The starting design is an antibody Fv directed at the TnpV protein. Its structures are predictions, and every change in binding comes from a computational model's assessment of them, not from measurement.

Target sequence: MSDKINSTGQILPDVRYTDDPEELRLLKKPIGKWGRMWQDWIESTYPGEVDIYVMAAKWQIIPRQIDEKAEKRWFELDELYHRDNPRPSNDFNEILQWETACKLWVENLILKEIIFVRYDVEL

Starting design: VH: QITLKESGPTLVKPTQTLTLTCTFSGFSLSTSVPQDSWIRQPPGKALEWLASIFYSDSRRNNPSLKSRLTVTKDTSKNQVVLTMTNMDPVDTATYYCAREINGFPNPLTSYIWGQGTLVTVSS VL: DIQMTQSPSSLSTSVGDRVTITCRASQDVGNWLAWYQQKPGKAPKLLIYAADNLQSGVASRFSGSGSGTDFTFTISSLQPEDVATYFCQQDIGGTWTFGQGTKLEIK

Folding the sequences together gives this model.
């Protein structure tokens, strides 16, 4: 998001995107790691689409939605993995391997389902 | 050890709807399955991805065939079903299902494939 | 849509030779790339996943390397049973694209 300058040279504060209360709530938080990762991926892989998201007033909204969705999904998938892959033993090294495998599995699904996704927007 | 088997008609007339079922057998299917996918291969040609369904019930369809494809799953029957409408002779191909496998101790994604089923579209 | 371009399209070489096949993605796919072997009338067999990880039960003469857009598949010493077509495949974002394939033959 770039600042706007009015006809008198003043730097304007943020332009109001939306009257949607949910989007206003999202805009109060900075973009987190998941949302930034999505933006980086779109910018790198589909640079021409960035303008489409900007014109639809979603470039600042979608990454914040992604942050919340990914964080919620992370805990859901983490719980599922441990339910379906029980703790292997009381051995510290086996427990560490087990938790590492869980993390990689969860991250793989979040990347495929949420992060490396092009979202439809209407202009 | 998990095995996959595609089943359905081997001969379909133009304009008809194809329904194929992938049946999974062996190890428990509810726990470590991130996605199931359908792929086809026309005789002598390259592989073409059709659709995938994720653990979360999220879906991805090949954009060139998007409106023709529906993928659903029934975990109680260990089945994933592909429906493809308005079949044409150019759709003659071997159809495969494939399953992503990961979990403890192997955190990285790998795939197993069914043997495939040839579907001929002819008057 | 991400396109995968393989080269060469076909290759004829001798038992014991080193074989190299390349795959180029039209966009950055990270390490989300796999290599498959397919023999006539058979389903594709996964050999390499995540660019450079050997699938369980696959011979150690097979290897992969690369990241981003440029990937290489290698057979260190060609064996008679390696006659097949080889494909690369990307699956970033859960959507798949395959290379056109490389037909490998023995002289």
């Amino acid at each position: 998001m770039s600042d706007k300058i009015n006809s008198t040279g003043q730097i304007l504060p943020d332009v109001r995107y939306t009257d949607d209360p949910e989007e206003l709530r999202l805009l109060k938080k900075p973009i987190g790691k998941w949302g930034r990762m999505w933006q980086d991926w779109i910018e790198s892989t589909y640079p021409g689409e960035v303008d489409i998201y900007v014109m639809a007033a979603k470039w600042q909204i979608i990454p914040r939605q992604i942050d919340e969705k990914a964080e919620k999904r992370w805990f859901e998938l983490d719980e599922l993995y441990h339910r379906d892959n029980p703790r292997p033993s009381n051995d510290f090294n086996e427990i560490l391997q087990w938790e590492t495998a869980c993390k990689l599995w969860v991250e793989n699904l979040i990347l495929k389902e949420i992060i490396f996704v092009r979202y439809d927007v209407e202009l | 050890q998990i095995t996959l088997k595609e089943s359905g008609p081997t001969l379909v007339k133009p304009t008809q709807t194809l329904t194929l079922t992938c049946t999974f057998s062996g190890f428990s299917l509810s726990t470590s399955v991130p996605q199931d996918s359908w792929i086809r291969q026309p005789p002598g040609k390259a592989l073409e991805w059709l659709a995938s369904i994720f653990y979360s019930d999220s879906r991805r369809n090949n954009p060139s065939l998007k409106s023709r494809l529906t993928v659903t799953k029934d975990t109680s029957k260990n089945q994933v079903v592909l429906t493809m409408t308005n079949m044409d002779p150019v759709d003659t191909a071997t159809y495969y299902c494939a399953r992503e496998i990961n979990g403890f101790p192997n955190p990285l994604t790998s795939y197993i494939w069914g043997q495939g089923t040839l579907v001929t579209v002819s008057s | 849509d991400i396109q995968m371009t393989q080269s060469p399209s076909s290759l004829s070489t001798s038992v014991g030779d080193r074989v190299t096949i390349t795959c180029r993605a039209s966009q950055d796919v990270g390490n989300w790339l796999a290599w498959y072997q397919q023999k006539p009338g058979k389903a594709p067999k996964l050999l390499i996943y995540a660019a450079d990880n050997l699938q369980s039960g696959v011979a150690s003469r097979f290897s992969g390397s690369g990241s981003g857009t440029d990937f290489t598949f290698t057979i260190s010493s060609l064996q008679p049973e390696d006659v097949a077509t080889y494909f690369c495949q990307q699956d970033i974002g859960g959507t798949w694209t395959f290379g056109q394939g490389t037909k490998l033959e023995i002289k």

Residues are numbered sequentially along each chain, not by an antibody scheme. The Fv sits on a mostly helical surface, where target K112 forms salt bridges with heavy-chain E100 and light-chain D91. In CDR-H3, heavy-chain F104 lies against target P88, Q97 and W98, while in CDR-H2, heavy-chain F54, S56 and R60 gather around target E113. Light-chain W32 and I92 meet target F116.

## Candidate 1

Heavy-chain P34V and P107Y together strengthen the modelled interaction. In CDR-H1, V34 keeps proline's contact with target L109 and adds N108. In CDR-H3, Y107 keeps target A101 and L104 and reaches T100. Heavy-chain T31 also gains hydrogen bonds to target N85 and W105. Broader coverage may explain the gain, though neither mutation is isolated. This becomes the baseline.

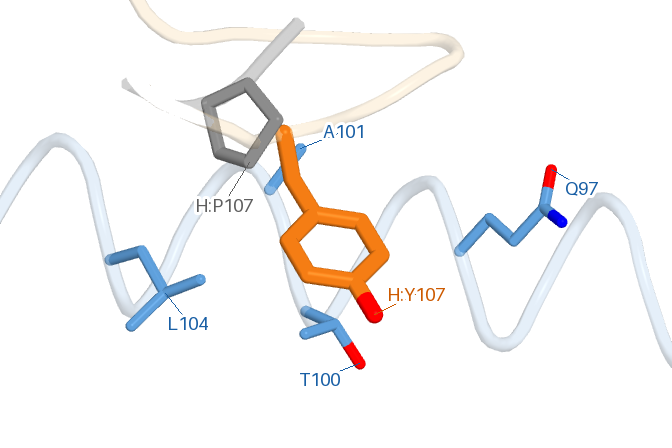
Heavy-chain P107Y, with the old side chain gray, the new one orange, and target Q97, T100, A101 and L104 blue. Each close-up shows one of several predicted models, with close polar atoms joined by dashes; the text follows the consensus of the predictions, so the two can differ.

## Candidate 2

With light-chain I92L, G93D and G94R, the modelled interaction gets far weaker. In the baseline's CDR-L3, I92 rests on target F116 and both glycines graze target K112. The variant has no reliable pose, but there may be little room for charged side chains here.

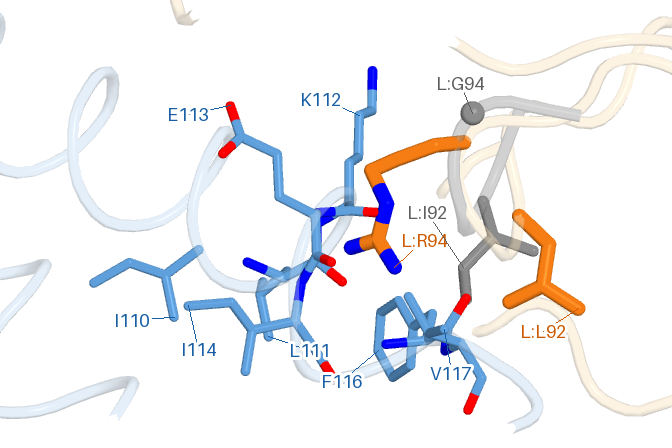
Light-chain G94R and I92L overlaid on the baseline pose, near target K112, E113 and F116.

## Candidate 3

Heavy-chain V33I, F54Y and S56H greatly weaken the modelled interaction. Beforehand, the V33 backbone hydrogen-bonds to target W105, F54 lies against target K112 and E113, and S56 bonds to that same glutamate. All three replacements are larger, so crowding is plausible, although the new placement is too uncertain to tell.

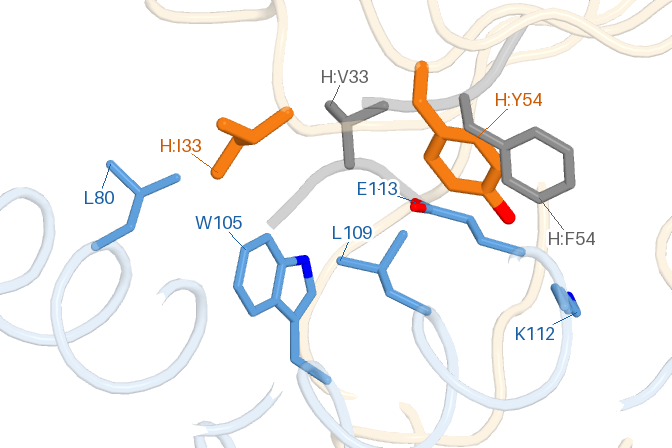
Heavy-chain V33I and F54Y overlaid on the baseline pose, near target W105, L109, K112 and E113.

## Candidate 4

Combining heavy-chain F104H and Y107T with light-chain G93Y leaves the modelled interaction much weaker. No dependable pose emerges. Histidine and threonine offer less hydrophobic surface where the old rings meet target P88, W98, A101 and L104, and tyrosine may not fit glycine's place by target K112.

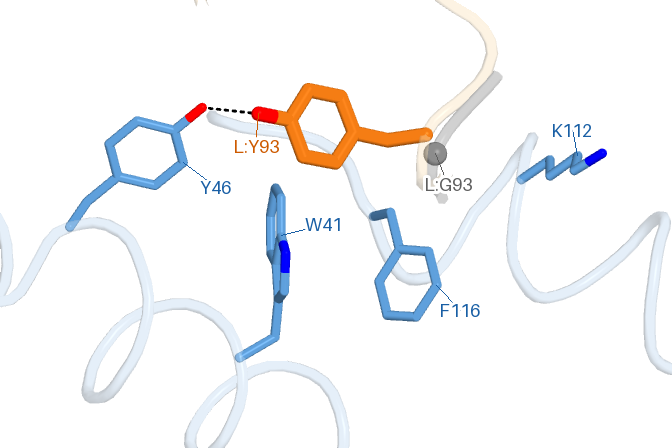
Light-chain G93Y with target W41, Y46, K112 and F116.

## Candidate 5

Heavy-chain S32F and Y55W leave the modelled interaction about the same. Where serine only brushes target W105, F32 packs against it and Y81. The ring at heavy-chain 55 moves from target L80 and W105 to R73 and L77. Heavy-chain T31 loses its hydrogen bonds, perhaps cancelling the new packing. Neither mutation is kept.

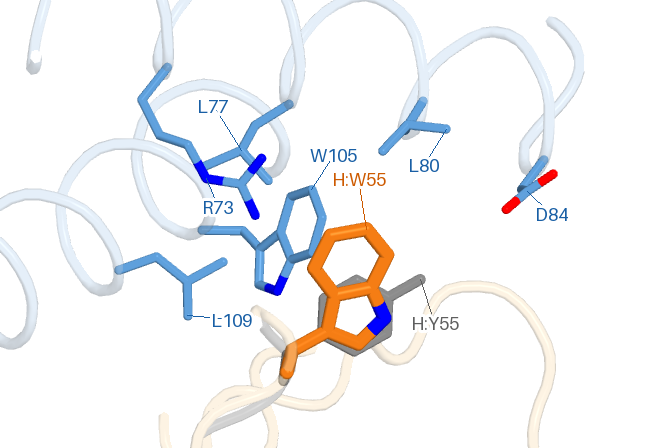
Heavy-chain Y55W with target R73, L77, L80 and W105.

## Candidate 6

After heavy-chain R60Y and light-chain G93V, the modelled interaction is far weaker. The variant cannot be placed with confidence. Tyrosine may fail to reproduce arginine's hydrogen bond to the target E113 backbone, and branched valine may strain CDR-L3 beside target K112.

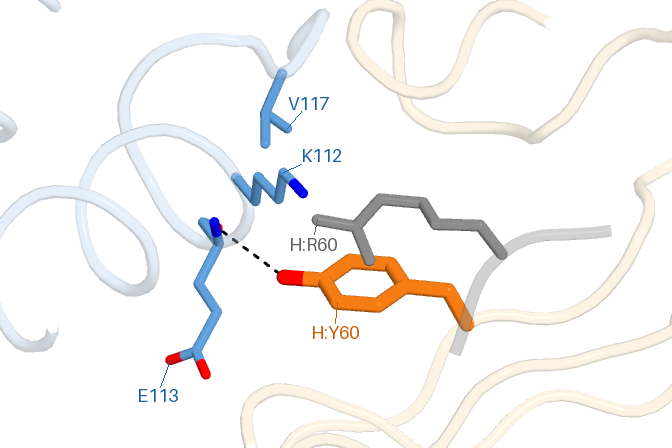
Heavy-chain R60Y with target K112, E113 and V117.

## Candidate 7

Heavy-chain S56N with light-chain Q27Y weakens the modelled interaction. The original serine hydrogen-bonds to target E113, and the glutamine, in CDR-L1, touches target T45. Larger replacements could disturb either contact, but an unsettled pose leaves the cause open.

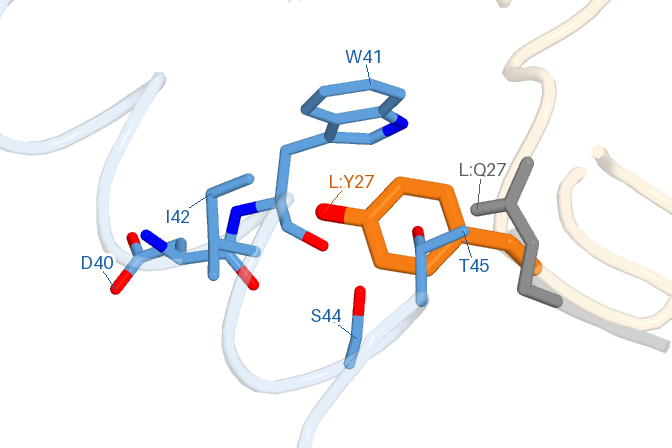
Light-chain Q27Y overlaid on the baseline pose, near target W41, S44 and T45.

## Candidate 8

Heavy-chain S56Y and the reversion Y107P make the modelled interaction much weaker. There is no trustworthy pose to inspect. Proline at 107 is tolerated in the starting design, so suspicion leans toward the bulky ring replacing serine beside target E113.

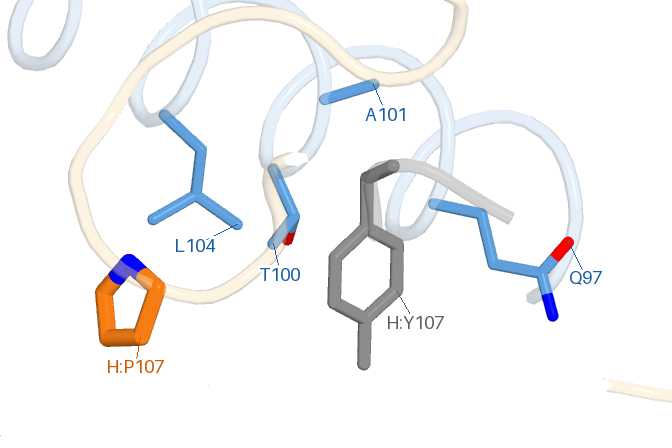
Heavy-chain Y107P overlaid on the baseline pose, near target Q97, T100, A101 and L104.

## Candidate 9

With heavy-chain G103N and Y107F, the modelled interaction is essentially unchanged. G103 skims target Y81 and A101, and asparagine finds no lasting partner. F107 keeps target A101 but trades T100 and L104 for Q97, suggesting that the tyrosine hydroxyl is dispensable. The baseline stays.

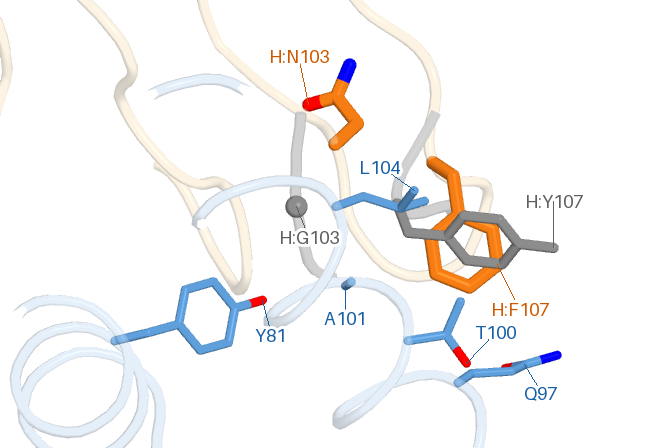
Heavy-chain Y107F and G103N with target Y81, Q97, A101 and L104.

## Candidate 10

Heavy-chain V34P, F104P and P105R yield a weaker modelled interaction. P104 retains the backbone hydrogen bond to target Y81 and packs there, but loses phenylalanine's reach to target P88 and W98, a likely cost. P34 gives up target N108, R105 makes no consistent contact, and heavy-chain T31 loses its hydrogen bonds.

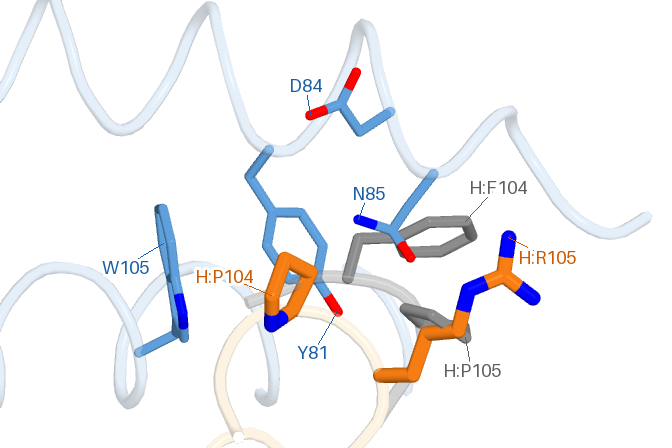
Heavy-chain F104P and P105R near target Y81, D84, N85 and W105, with the baseline overlaid on the new pose.

## Candidate 11

Under heavy-chain S58H and N102Y, the modelled interaction weakens sharply. In the baseline, S58 hardly reaches target E113, while N102 sits against target W105. Tyrosine may be too large beside that tryptophan, though no firm pose confirms it.

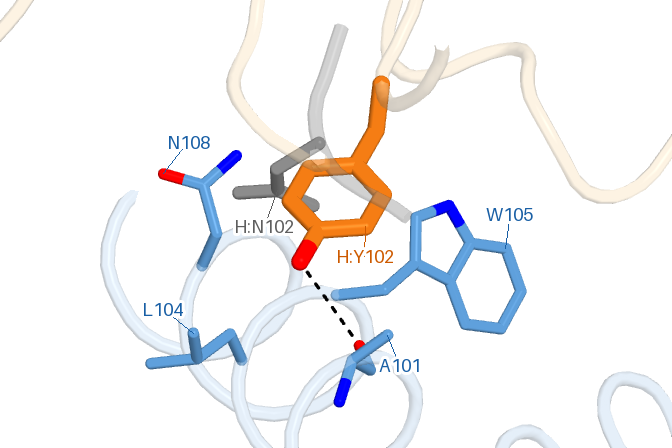
Heavy-chain N102Y with target A101, L104, W105 and N108.

## Candidate 12

Heavy-chain T31E, V34F and Y55A give a far weaker modelled interaction. T31 nestles among target L80, Y81, D84 and W105, where glutamate could be repelled by D84. Alanine removes the ring covering target L80 and W105, and phenylalanine adds bulk by target L109. With the pose unresolved, any of these could contribute.

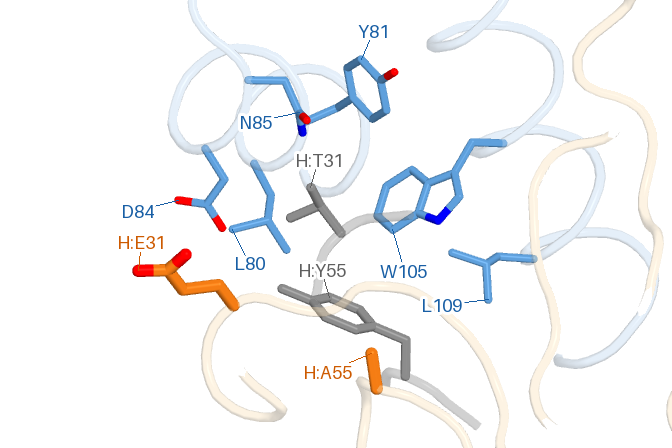
Heavy-chain T31E and Y55A overlaid on the baseline pose, near target L80, D84, N85 and W105.

## Candidate 13

With light-chain G30Y and W32F, the modelled interaction gets stronger. In CDR-L1, Y30 reaches target F116, where glycine has no stable contact. F32 keeps target L111 and K112 and exchanges N108 for F116. Aromatic packing around this target phenylalanine probably helps, and both mutations join the baseline.

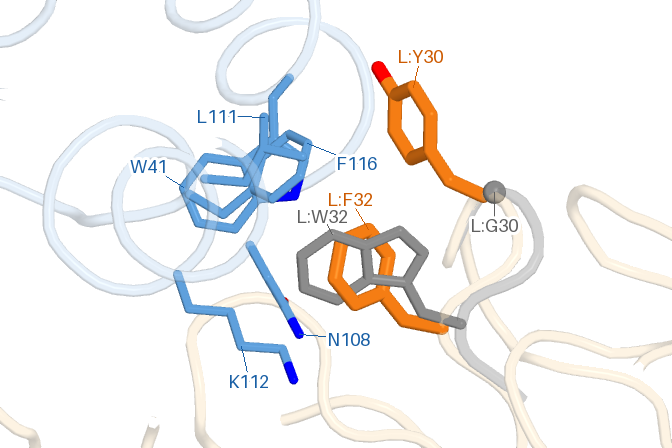
Light-chain W32F and G30Y with target W41, L111, K112 and F116.

## Candidate 14

Heavy-chain G103I and light-chain G93F weaken the modelled interaction. I103 finds no steady partner, whereas F93 packs against target W41 and F116. However, the pose shifts: light-chain Y30 loses target F116, and light-chain F32 loses target L111 and K112. The added ring seems to compete with existing packing.

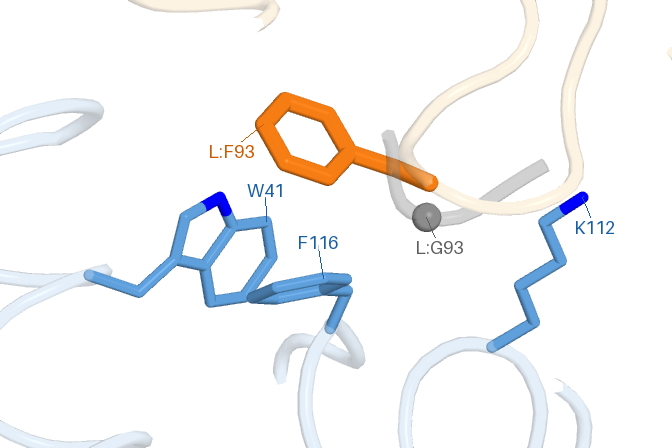
Light-chain G93F with target W41, K112 and F116.

## Candidate 15

Heavy-chain V34P, F54W and Y107P result in a weaker modelled interaction. In a shifted pose, P34 meets target W105 and L109, and P107 meets target A101 and L104. W54 only grazes target E113, where phenylalanine packs against both it and K112. That loss may matter, as may hydrogen bonds lost by heavy-chain V33 and R60.

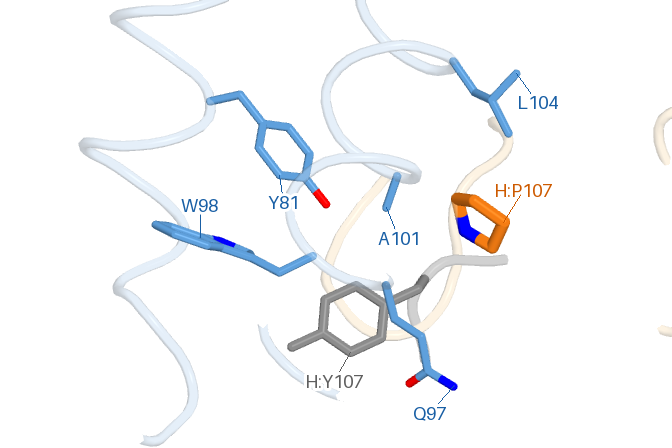
Heavy-chain Y107P with target Q97, W98, A101 and L104.

## Candidate 16

Heavy-chain V34P, Y55G and Y107P make the modelled interaction stronger. The pose moves again. G55 gives up tyrosine's packing on target L80 and W105, and P34 switches from target L109 to W105. P107 leaves target Q97, covers A101 and L104, and forms a backbone-to-backbone hydrogen bond with W105. Heavy-chain N102 and the F104 backbone gain bonds to target N85.

Candidate 15 has the same prolines, so the difference lies in keeping heavy-chain F54 and trimming position 55, which may let CDR-H3 settle better. All three mutations enter the baseline.

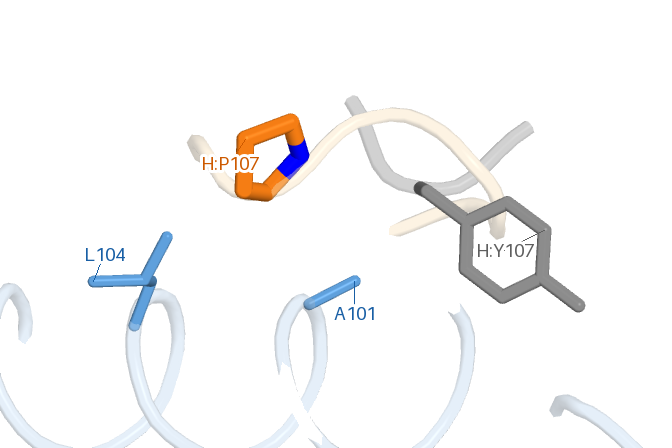
Heavy-chain Y107P near target A101 and L104, with the previous baseline overlaid on the new pose.

## Candidate 17

Heavy-chain T109Y and light-chain Y30M make little difference to the modelled interaction. Y109 touches target N108 instead of W105 and L109, while M30 keeps target F116 but loses W41. Light-chain G93 loses a backbone bond to target K112, and light-chain F32 picks up target L111, perhaps compensating. Neither mutation is retained.

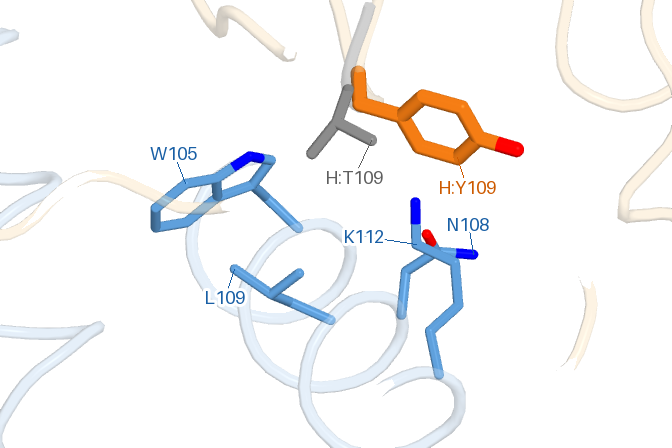
Heavy-chain T109Y with target W105, N108, L109 and K112.

## The resulting design

Candidate 16 is the best overall: VH: QITLKESGPTLVKPTQTLTLTCTFSGFSLSTSVPQDSWIRQPPGKALEWLASIFGSDSRRNNPSLKSRLTVTKDTSKNQVVLTMTNMDPVDTATYYCAREINGFPNPLTSYIWGQGTLVTVSS VL: DIQMTQSPSSLSTSVGDRVTITCRASQDVYNFLAWYQQKPGKAPKLLIYAADNLQSGVASRFSGSGSGTDFTFTISSLQPEDVATYFCQQDIGGTWTFGQGTKLEIK

Its net mutations are heavy-chain Y55G and light-chain G30Y and W32F, since both original prolines have returned. Its modelled interaction is far stronger than the starting design's, with moderate confidence in the predicted interface.

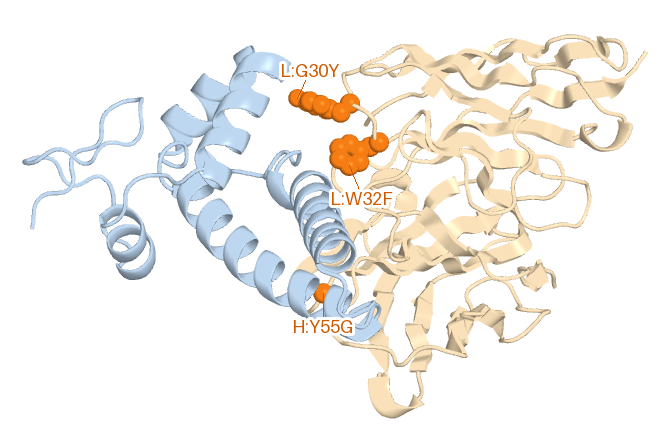
The final complex, with the target pale blue, the binder pale orange, and side chains that differ from the start as orange spheres.

## What the predictions favor

Around target K112, the predictions favor acidic partners at heavy-chain 100 and light-chain 91, a pairing seen in both the starting and final designs but never varied. Target F116 suits hydrophobic side chains at light-chain 30, 32 and 92. Target E113 is met by phenylalanine at heavy-chain 54 and, through its backbone, by arginine at heavy-chain 60.

In CDR-H3, the favored arrangement has the heavy-chain F104 ring against target P88 and W98, a compact hydrogen-bonding N102 by target N85, and proline or an aromatic ring at 107 over target A101. Glycine at heavy-chain 55 is favored alongside prolines at 34 and 107, but is untested alone.

The main things to avoid are side chains at light-chain G93, whose backbone bonds to target K112 in the final design, larger residues at heavy-chain 54 or 56, and replacing heavy-chain F104. Every candidate with such a change is predicted to bind more weakly, although each also carries other mutations.